Q: The target is an Asp23/Gls24 family envelope stress response protein from Eubacteriales.

Target sequence: MANLQGEELGTIKISDDVIMVCTANAVSKIPGVSELAGGLTESISKNILGIDSSSKGVKLSRNDAGIILDIYIIVEYKVKIPQLAWEIQSNVKKEIESITDLNVLEVNIHVQGVNLPGEEDKR

Starting binder sequence: PPEFYLKFPPGGLEMTPAEREEMKAQIRRMIALFEQELESADEKQRRQYEYFLENLREWYEELN

Modelled complex:
Amino acid sequence: MANLQGEELGTIKISDDVIMVCTANAVSKIPGVSELAGGLTESISKNILGIDSSSKGVKLSRNDAGIILDIYIIVEYKVKIPQLAWEIQSNVKKEIESITDLNVLEVNIHVQGVNLPGEEDKR
Amino acid sequence: PPEFYLKFPPGGLEMTPAEREEMKAQIRRMIALFEQELESADEKQRRQYEYFLENLREWYEELN
């Protein structure tokens, strides 16, 4: 199978898609993360198109020394963002380095927005 | 538009004094950018930027 269409599976033992899915899963489990962003949040109608949400809100960059992960999130309204970001970075680095031989050089957190769950200063 | 962007050194759970001061400087720069953007923000953007500013200001004070 590899001699035809060989570039479909990536060039490393653990594909970039697997790394990005594992990252997304780890992030989504952390309290305070409303969702991963990337313009695909309400793309539920696109799930039937076989979109493997593996790259939703996660961007992987690679160099000779290791990988860099850029993570794009929407946070819940009442979170302390710096605390959440640090927790994400710690968990993601640990998770990826436990399942790969790769060195995670940076985990960068981009807060794209906040989920305002009808936050209101009602009368 | 500015982002609430956080870059932490890999592998460190605690910041050195030098890293702490660098983080405070980054927070001050982000605060300035969001305050500038508030001048032209619409109502939805204003609510979001004020939330980010509140977070940044609290974080800055915690690093003192």
């Amino acid at each position: 199978m590899a001699n035809l269409q060989g570039e479909e599976l990536g060039t490393i033992k653990i594909s970039d898609d697997v790394i990005m899915v594992c990252t997304a899963n780890a992030v989504s489990k952390i309290p305070g993360v409303s969702e991963l962003a990337g313009g695909l949040t309400e793309s539920i109608s696109k799930n039937i198109l076989g979109i493997d949400s593996s790259s939703k809100g996660v961007k992987l960059s690679r160099n000779d020394a290791g990988i860099i992960l850029d993570i794009y999130i929407i946070v819940e309204y009442k979170v302390k963002i710096p605390q959440l970001a640090w927790e994400i970075q710690s968990n993601v680095k640990k998770e990826i380095e436990s399942i790969t031989d790769l060195n995670v050089l940076e985990v960068n957190i981009h807060v794209q927005g906040v989920n305002l769950p009808g936050e209101e200063d009602k009368r | 538009p500015p982002e609430f962007y956080l870059k932490f050194p890999p592998g460190g759970l605690e910041m050195t004094p030098a890293e702490r001061e660098e983080m405070k400087a980054q927070i001050r720069r982000m605060i300035a950018l969001f305050e500038q953007e508030l001048e032209s923000a619409d109502e939805k953007q204003r609510r979001q930027y004020e939330y980010f500013l509140e977070n940044l200001r609290e974080w800055y004070e915690e690093l003192n």

A: Every structure and every verdict on binding here comes from computed predictions rather than measurements.

Q: What does L13A do in the first trial?

A: Predicted binding is essentially unchanged. Leu13, in a binder loop, rests against the target's Trp86, and the shorter alanine loses that contact, which suggests that leucine contributes little there. The starting design remains the baseline, the best design so far, on which each trial is built.

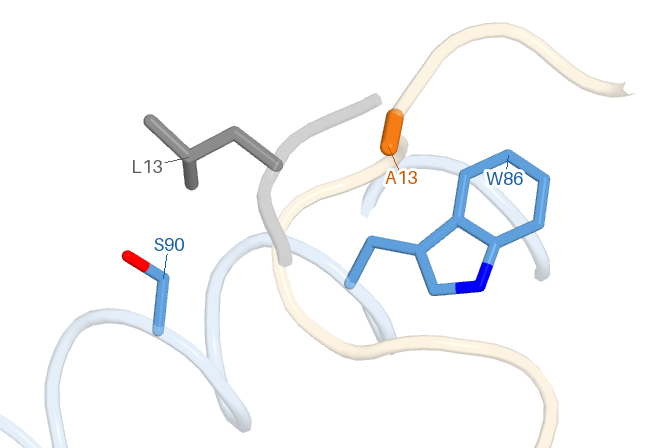
L13A near the target's Trp86 and Ser90, with the old side chain in gray, the new one in orange and target residues in blue. Each close-up shows one of several predicted models, with close polar atoms joined by dashes; the text follows the consensus of the predictions, so the two can differ.

Q: What about F4M, in the binder's strand?

A: Predicted binding is much stronger, and F4M enters the baseline. Like phenylalanine, methionine lies against the target's Ile81 and Val111 and keeps the backbone hydrogen bond with Val111. Nearby, the binder's Glu3 now touches target Gln112, and its Leu6 reaches target Pro82. A flexible hydrophobic chain may let the strand settle better than a rigid ring does.

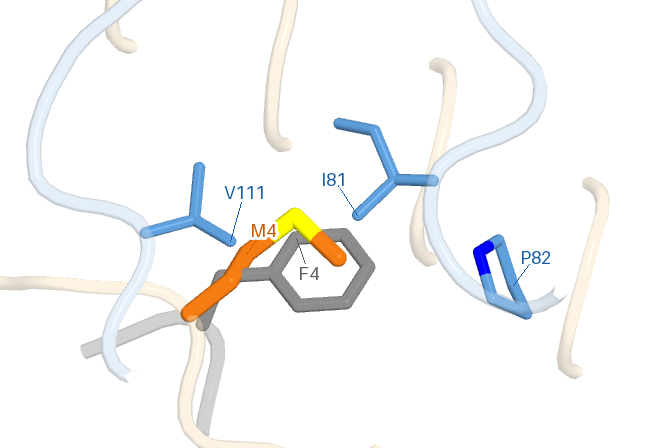
F4M beside the target's Ile81, Pro82 and Val111.

Q: And Y5V, one residue along?

A: It weakens predicted binding and is not kept. The binder's Tyr5 lies across target Asn108 and His110 and hydrogen-bonds to Asn108. Valine, short and nonpolar, retains only the His110 contact, so losing Asn108 is a plausible cause. Binder Glu3 also leaves target Gln112, although binder Arg47 gains a contact with target Leu116.

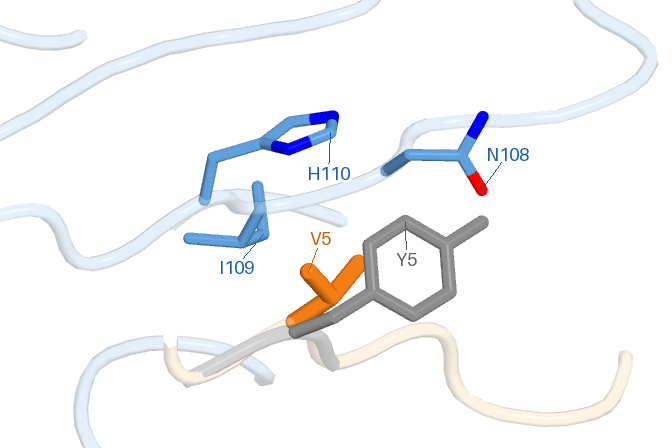
Y5V with the target's Asn108, Ile109 and His110.

Q: How does M4Y+L6F+K7R+R47F fare?

A: Predicted binding is much weaker, so the baseline stands. Beforehand, the binder's Met4 and Leu6 cover target Ile81, Val111, Pro82 and Ala85, its Lys7 forms a salt bridge with target Glu106, and its Arg47 only grazes a target loop. The mutant cannot be placed reliably on the target. Two new rings might crowd the strand, but no single mutation can be blamed.

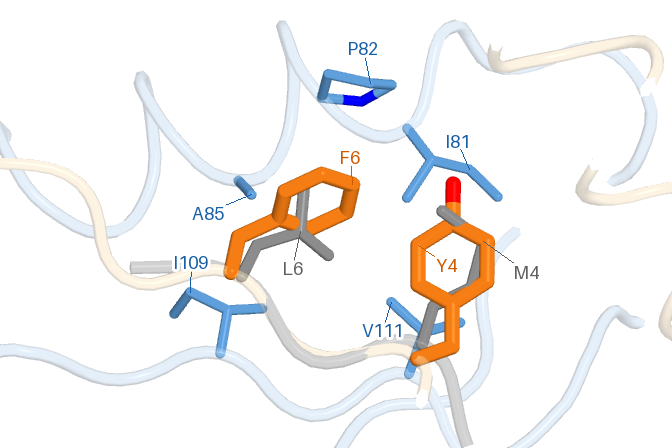
M4Y and L6F with the target's Ile81, Pro82, Ala85, Ile109 and Val111.

Q: What comes of F8L+K44R+R47M+F52Y?

A: This set gives stronger predicted binding and becomes the baseline. In the binder's loop, Leu8 keeps phenylalanine's contacts with target Ala85, Trp86 and Gln89 but loses Pro82, and the backbone hydrogen bond to Gln89 passes to binder Pro9. In the binder's second helix, Arg44 forms a salt bridge with target Glu119, which lysine merely touches, and also reaches Leu116 and the backbone of Val114. Met47 replaces a glancing arginine with hydrophobic contact against target Tyr77, Leu116 and Pro117, while binder Tyr52 stays on target Ile81 and Val111.

Elsewhere, the binder's Tyr51 gains contacts with target Val75 and Glu76, and its Tyr5 loses the hydrogen bond to target Asn108. A better hold on the target loop around Leu116 may explain the gain, though this trial isolates no mutation.

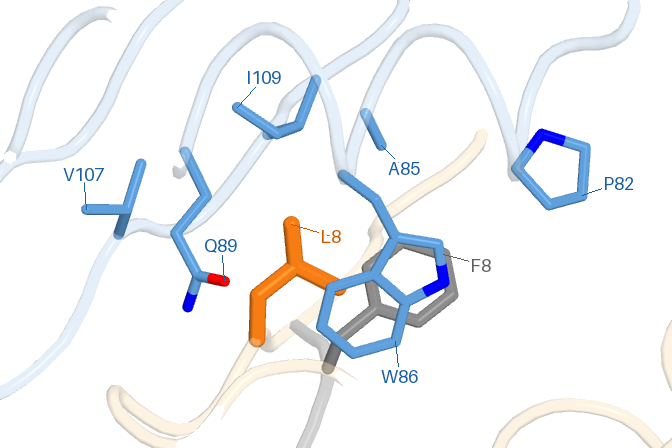
F8L among the target's Pro82, Ala85, Trp86 and Gln89.

Q: What does L13A do on this baseline?

A: Again predicted binding hardly moves, and leucine stays. Alanine gives up the contact with target Trp86, while the backbone of binder Leu8 gains a hydrogen bond to target Gln89. The leucine side chain at position 13 still looks dispensable.

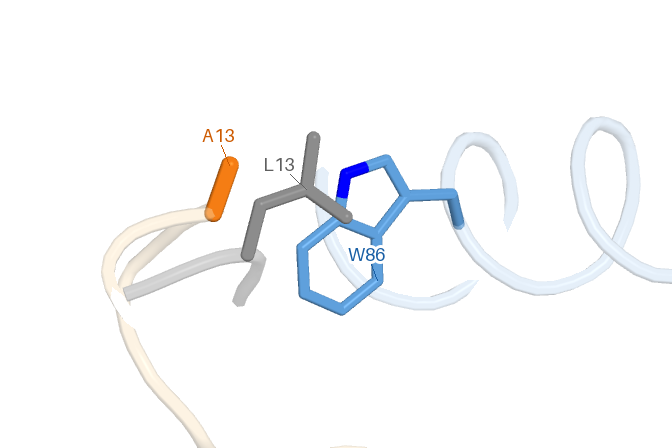
L13A next to the target's Trp86.

Q: And the reversal Y52F?

A: Predicted binding is about the same, so the baseline keeps Tyr52. Either ring sits against the target's Ile81 and Val111, and phenylalanine also meets Gly113. The hydroxyl seems unnecessary, which suggests that F52Y is not the main source of the earlier gain.

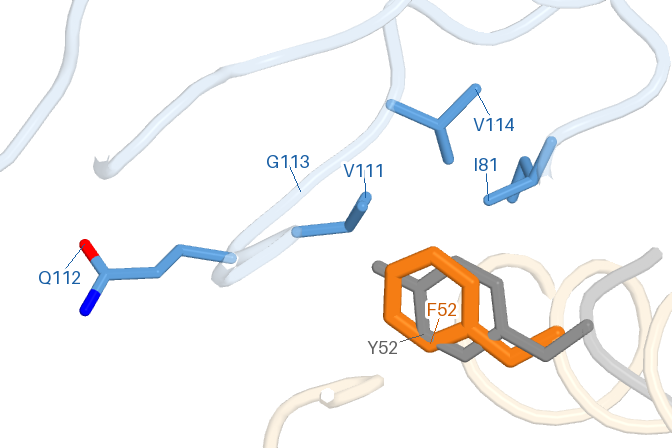
Y52F with the target's Ile81, Val111 and Gly113.

Q: What happens with Q48L, in the second helix?

A: Predicted binding becomes much weaker, and the mutation is dropped. Leucine touches target Val114 just as glutamine does, but its neighbours lose contacts. The binder's Arg44 lets go of target Leu116 and the Val114 backbone, and its Tyr51 leaves target Val75. Glutamine's polar amide may support this arrangement in a way that a branched hydrocarbon cannot.

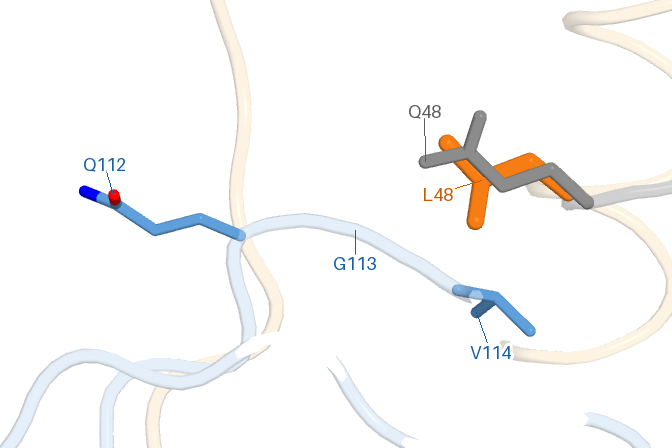
Q48L beside the target's Gln112, Gly113 and Val114.

Q: How does Y5V behave on the present baseline?

A: This time predicted binding holds roughly level, and Tyr5 is retained. Valine again keeps target His110 and loses Asn108. The binder's Lys7 loses its salt bridge, while its Met4 regains target Val111. Tyr5 already lacks its hydrogen bond to Asn108 in this baseline, which may be why replacing it now costs so little.

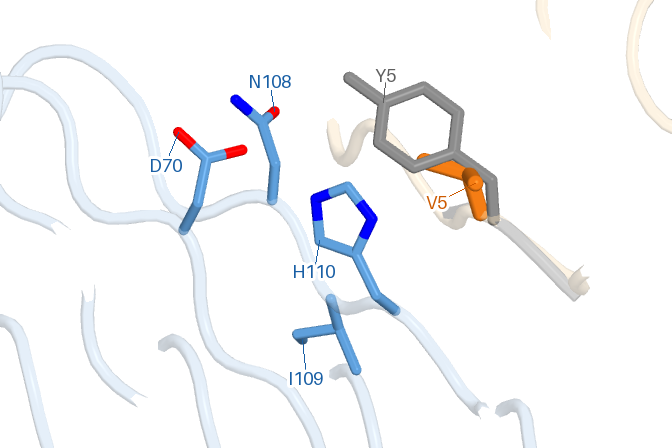
Y5V near the target's Asp70, Asn108, Ile109 and His110.

Q: What about L13P?

A: Predicted binding is stronger, and Pro13 joins the baseline. Proline keeps leucine's contact with target Trp86, the binder's Trp59 now reaches that same ring, and its Met4 returns to target Val111. Since alanine and leucine perform alike here, the benefit may come from proline restricting the backbone and shaping the loop.

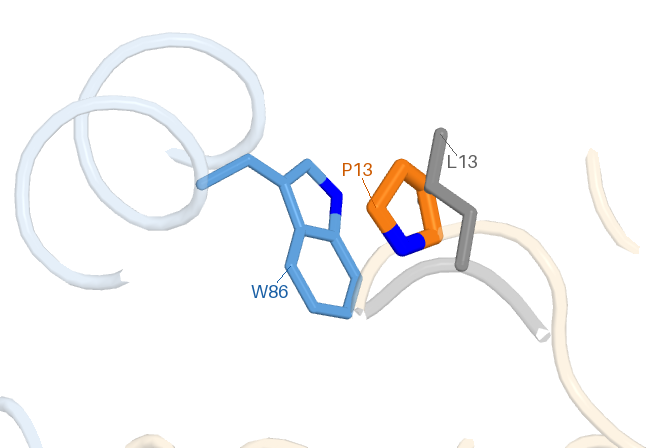
L13P beside the target's Trp86.

Q: Where does E3Y+L6K+P10G+Y52F lead?

A: To much weaker predicted binding, so none of it is carried forward. In the baseline, binder Glu3 hydrogen-bonds to target His110 and Gln112, binder Leu6 pairs with the backbone of target Ile109, and binder Pro10 sits at the fringe of the interface. The mutant has no dependable modelled position, so its contacts are unknown. Y52F alone is neutral on an earlier baseline, which points toward the other mutations. Lost hydrogen bonds, a charge near hydrophobic surface or a looser loop could each contribute.

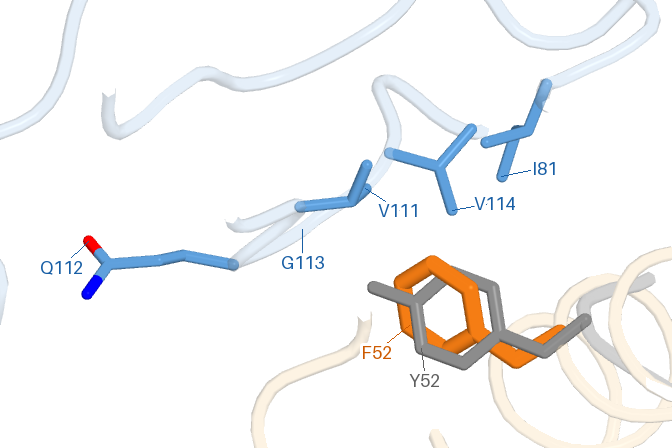
Y52F, one mutation of this set, with the target's Ile81, Val111 and Gly113.

Q: And L6Y by itself?

A: Predicted binding is far weaker, and Leu6 stays. Tyrosine preserves the backbone hydrogen bond with target Ile109 and adds contacts with Ile81 and Ile109, so the contacts do not explain the loss. Perhaps a large ring with a polar tip fits poorly between the target's helix and strand.

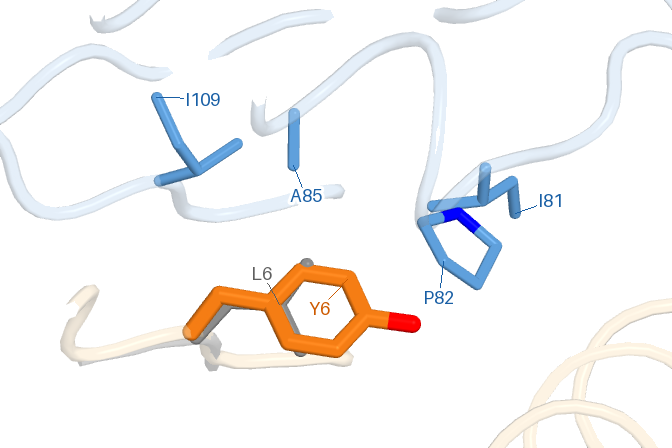
L6Y among the target's Ile81, Pro82, Ala85 and Ile109.

Q: What does P13F do?

A: It makes predicted binding weaker, so the baseline keeps proline. Phenylalanine still touches target Trp86, but binder Trp59 loses that ring and binder Met4 loses target Val111. These are the very contacts that arrive with proline, and new ones made by the binder's Leu6 and Tyr51 apparently do not compensate. This fits the idea that loop shape matters more here than side-chain size.

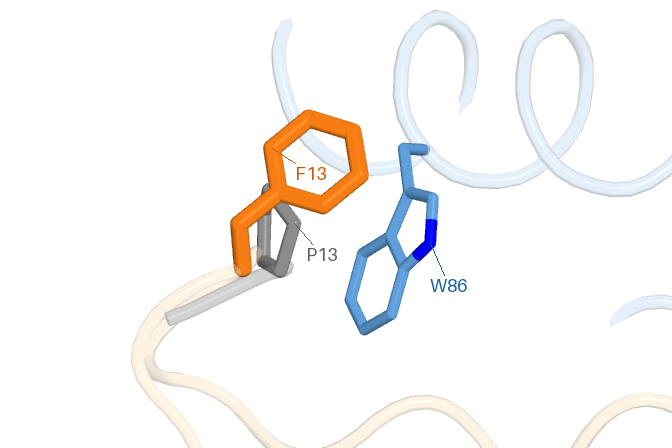
P13F next to the target's Trp86.

Q: How does Y5V+R29A+Q48M+Y52F turn out?

A: Predicted binding is weaker, leaving the baseline as it is. The binder's Val5 loses target Asn108, its Met48 still meets target Val114, and its Phe52 touches target Gly113 without the hydrogen bond that tyrosine now makes there. Position 29, in the binder's first helix, has no lasting target contact either way. Binder Lys7 loses its salt bridge, and binder Arg44 its hydrogen bond to target Val114. That echo of Q48L makes Q48M a suspect, though an unproven one.

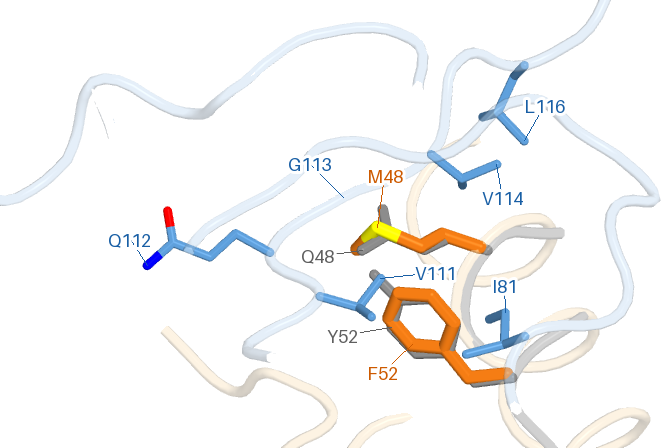
Q48M and Y52F with the target's Ile81, Val111, Gly113 and Val114.

Q: What is the result of L6G+K7L+M15S+Y51F?

A: Much weaker predicted binding, and the set is discarded. The binder's Gly6 keeps the backbone pairing with target Ile109, but its Leu7 cannot form the salt bridge to target Glu106, and its Ser15 loses methionine's contact with target Trp86. Binder Phe51 preserves the ring contacts but, lacking a hydroxyl, loses the hydrogen bonds to the backbone of target Glu76, Tyr77 and Val79. Glycine may also destabilize the strand. The trial cannot separate these effects.

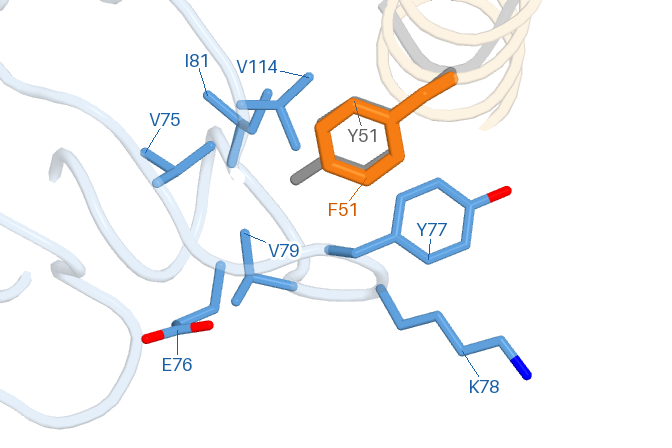
Y51F beside the target's Val75, Glu76, Tyr77, Lys78 and Val79.

Q: What about P10F, in the binder's loop?

A: Predicted binding weakens, so Pro10 remains. Proline only brushes the target's Gln89, Lys93 and Leu105, whereas phenylalanine lies against them and also Val104, Glu106 and Val107. Meanwhile, the hydrogen bond to target Gln89 shifts from binder Pro9 to Leu8, and binder Met4 leaves target Val111. The extra contact may come at the expense of a favorable loop shape.

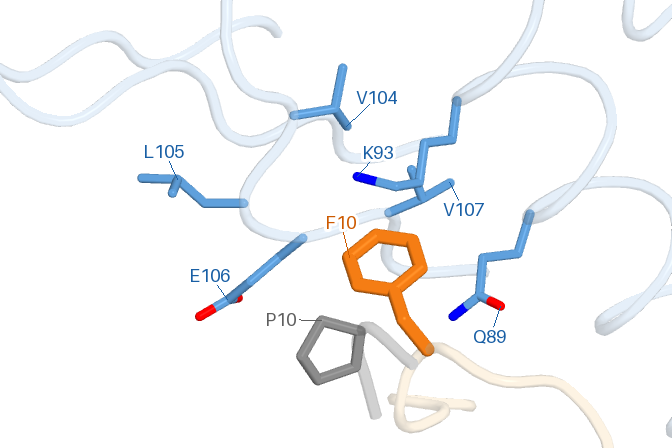
P10F with the target's Gln89, Lys93 and Val104 through Val107.

Q: And Y52K?

A: With lysine, predicted binding is much weaker, and tyrosine stays. The binder's Tyr52 covers target Ile81 and Val111 and hydrogen-bonds to the Gly113 backbone, while lysine touches only Val114. The hydrogen bond to that valine's backbone also passes from binder Arg44 to Gln48. Because phenylalanine is tolerated, the likely cost is exchanging a ring for a charged chain over a hydrophobic patch.

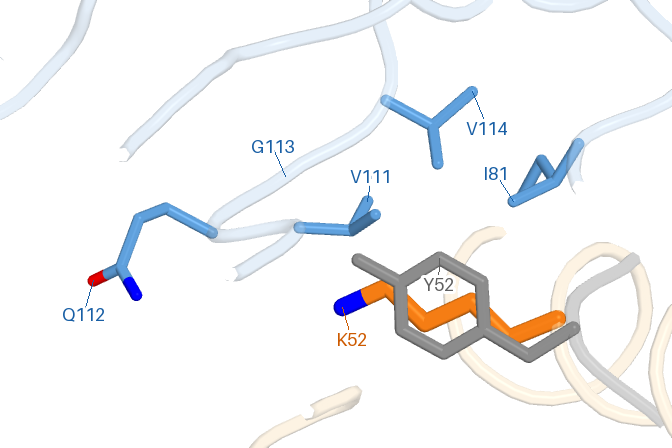
Y52K near the target's Ile81, Val111, Gly113 and Val114.

Q: Which design is best overall?

A: The one carrying F4M+F8L+L13P+K44R+R47M+F52Y. Its predicted binding is much stronger than that of the starting design, and its interface is modelled with confidence.

Final binder sequence: PPEMYLKLPPGGPEMTPAEREEMKAQIRRMIALFEQELESADERQRMQYEYYLENLREWYEELN

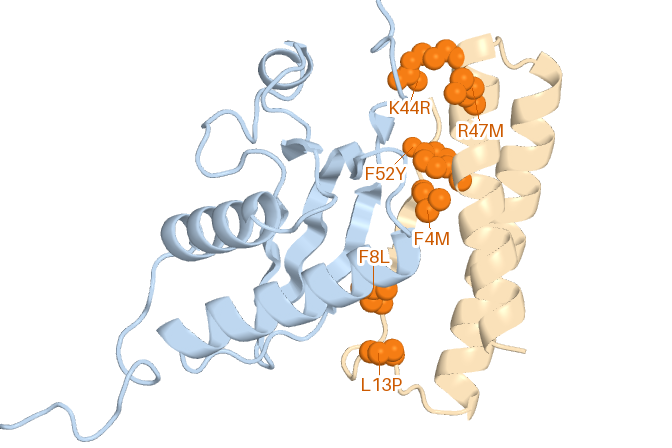
The final complex, with the target in pale blue, the binder in pale orange and side chains that differ from the start as orange spheres.

Q: What does this target want from a binder?

A: The predictions favor a binder strand paired with the backbone of target Ile109 and Val111, and hydrophobic cover for target Ile81 and Val111 from methionine at binder position 4 and tyrosine or phenylalanine at 52. Beside target Trp86, they favor proline at binder position 13. In the binder's second helix, they favor glutamine at 48 against target Val114. Binder Arg44 and Met47 reach target Leu116, and binder Tyr51 hydrogen-bonds to the target backbone around Tyr77, though these residues, like binder Leu8, are supported only by combined mutations.

They disfavor tyrosine in place of the binder's Leu6, phenylalanine in place of its Pro10 or Pro13, leucine at 48 and lysine at 52. Shortening binder Tyr5 appears costly when it hydrogen-bonds to target Asn108. Larger side chains can touch more of this target and still weaken predicted binding, so fit seems to matter more than added bulk.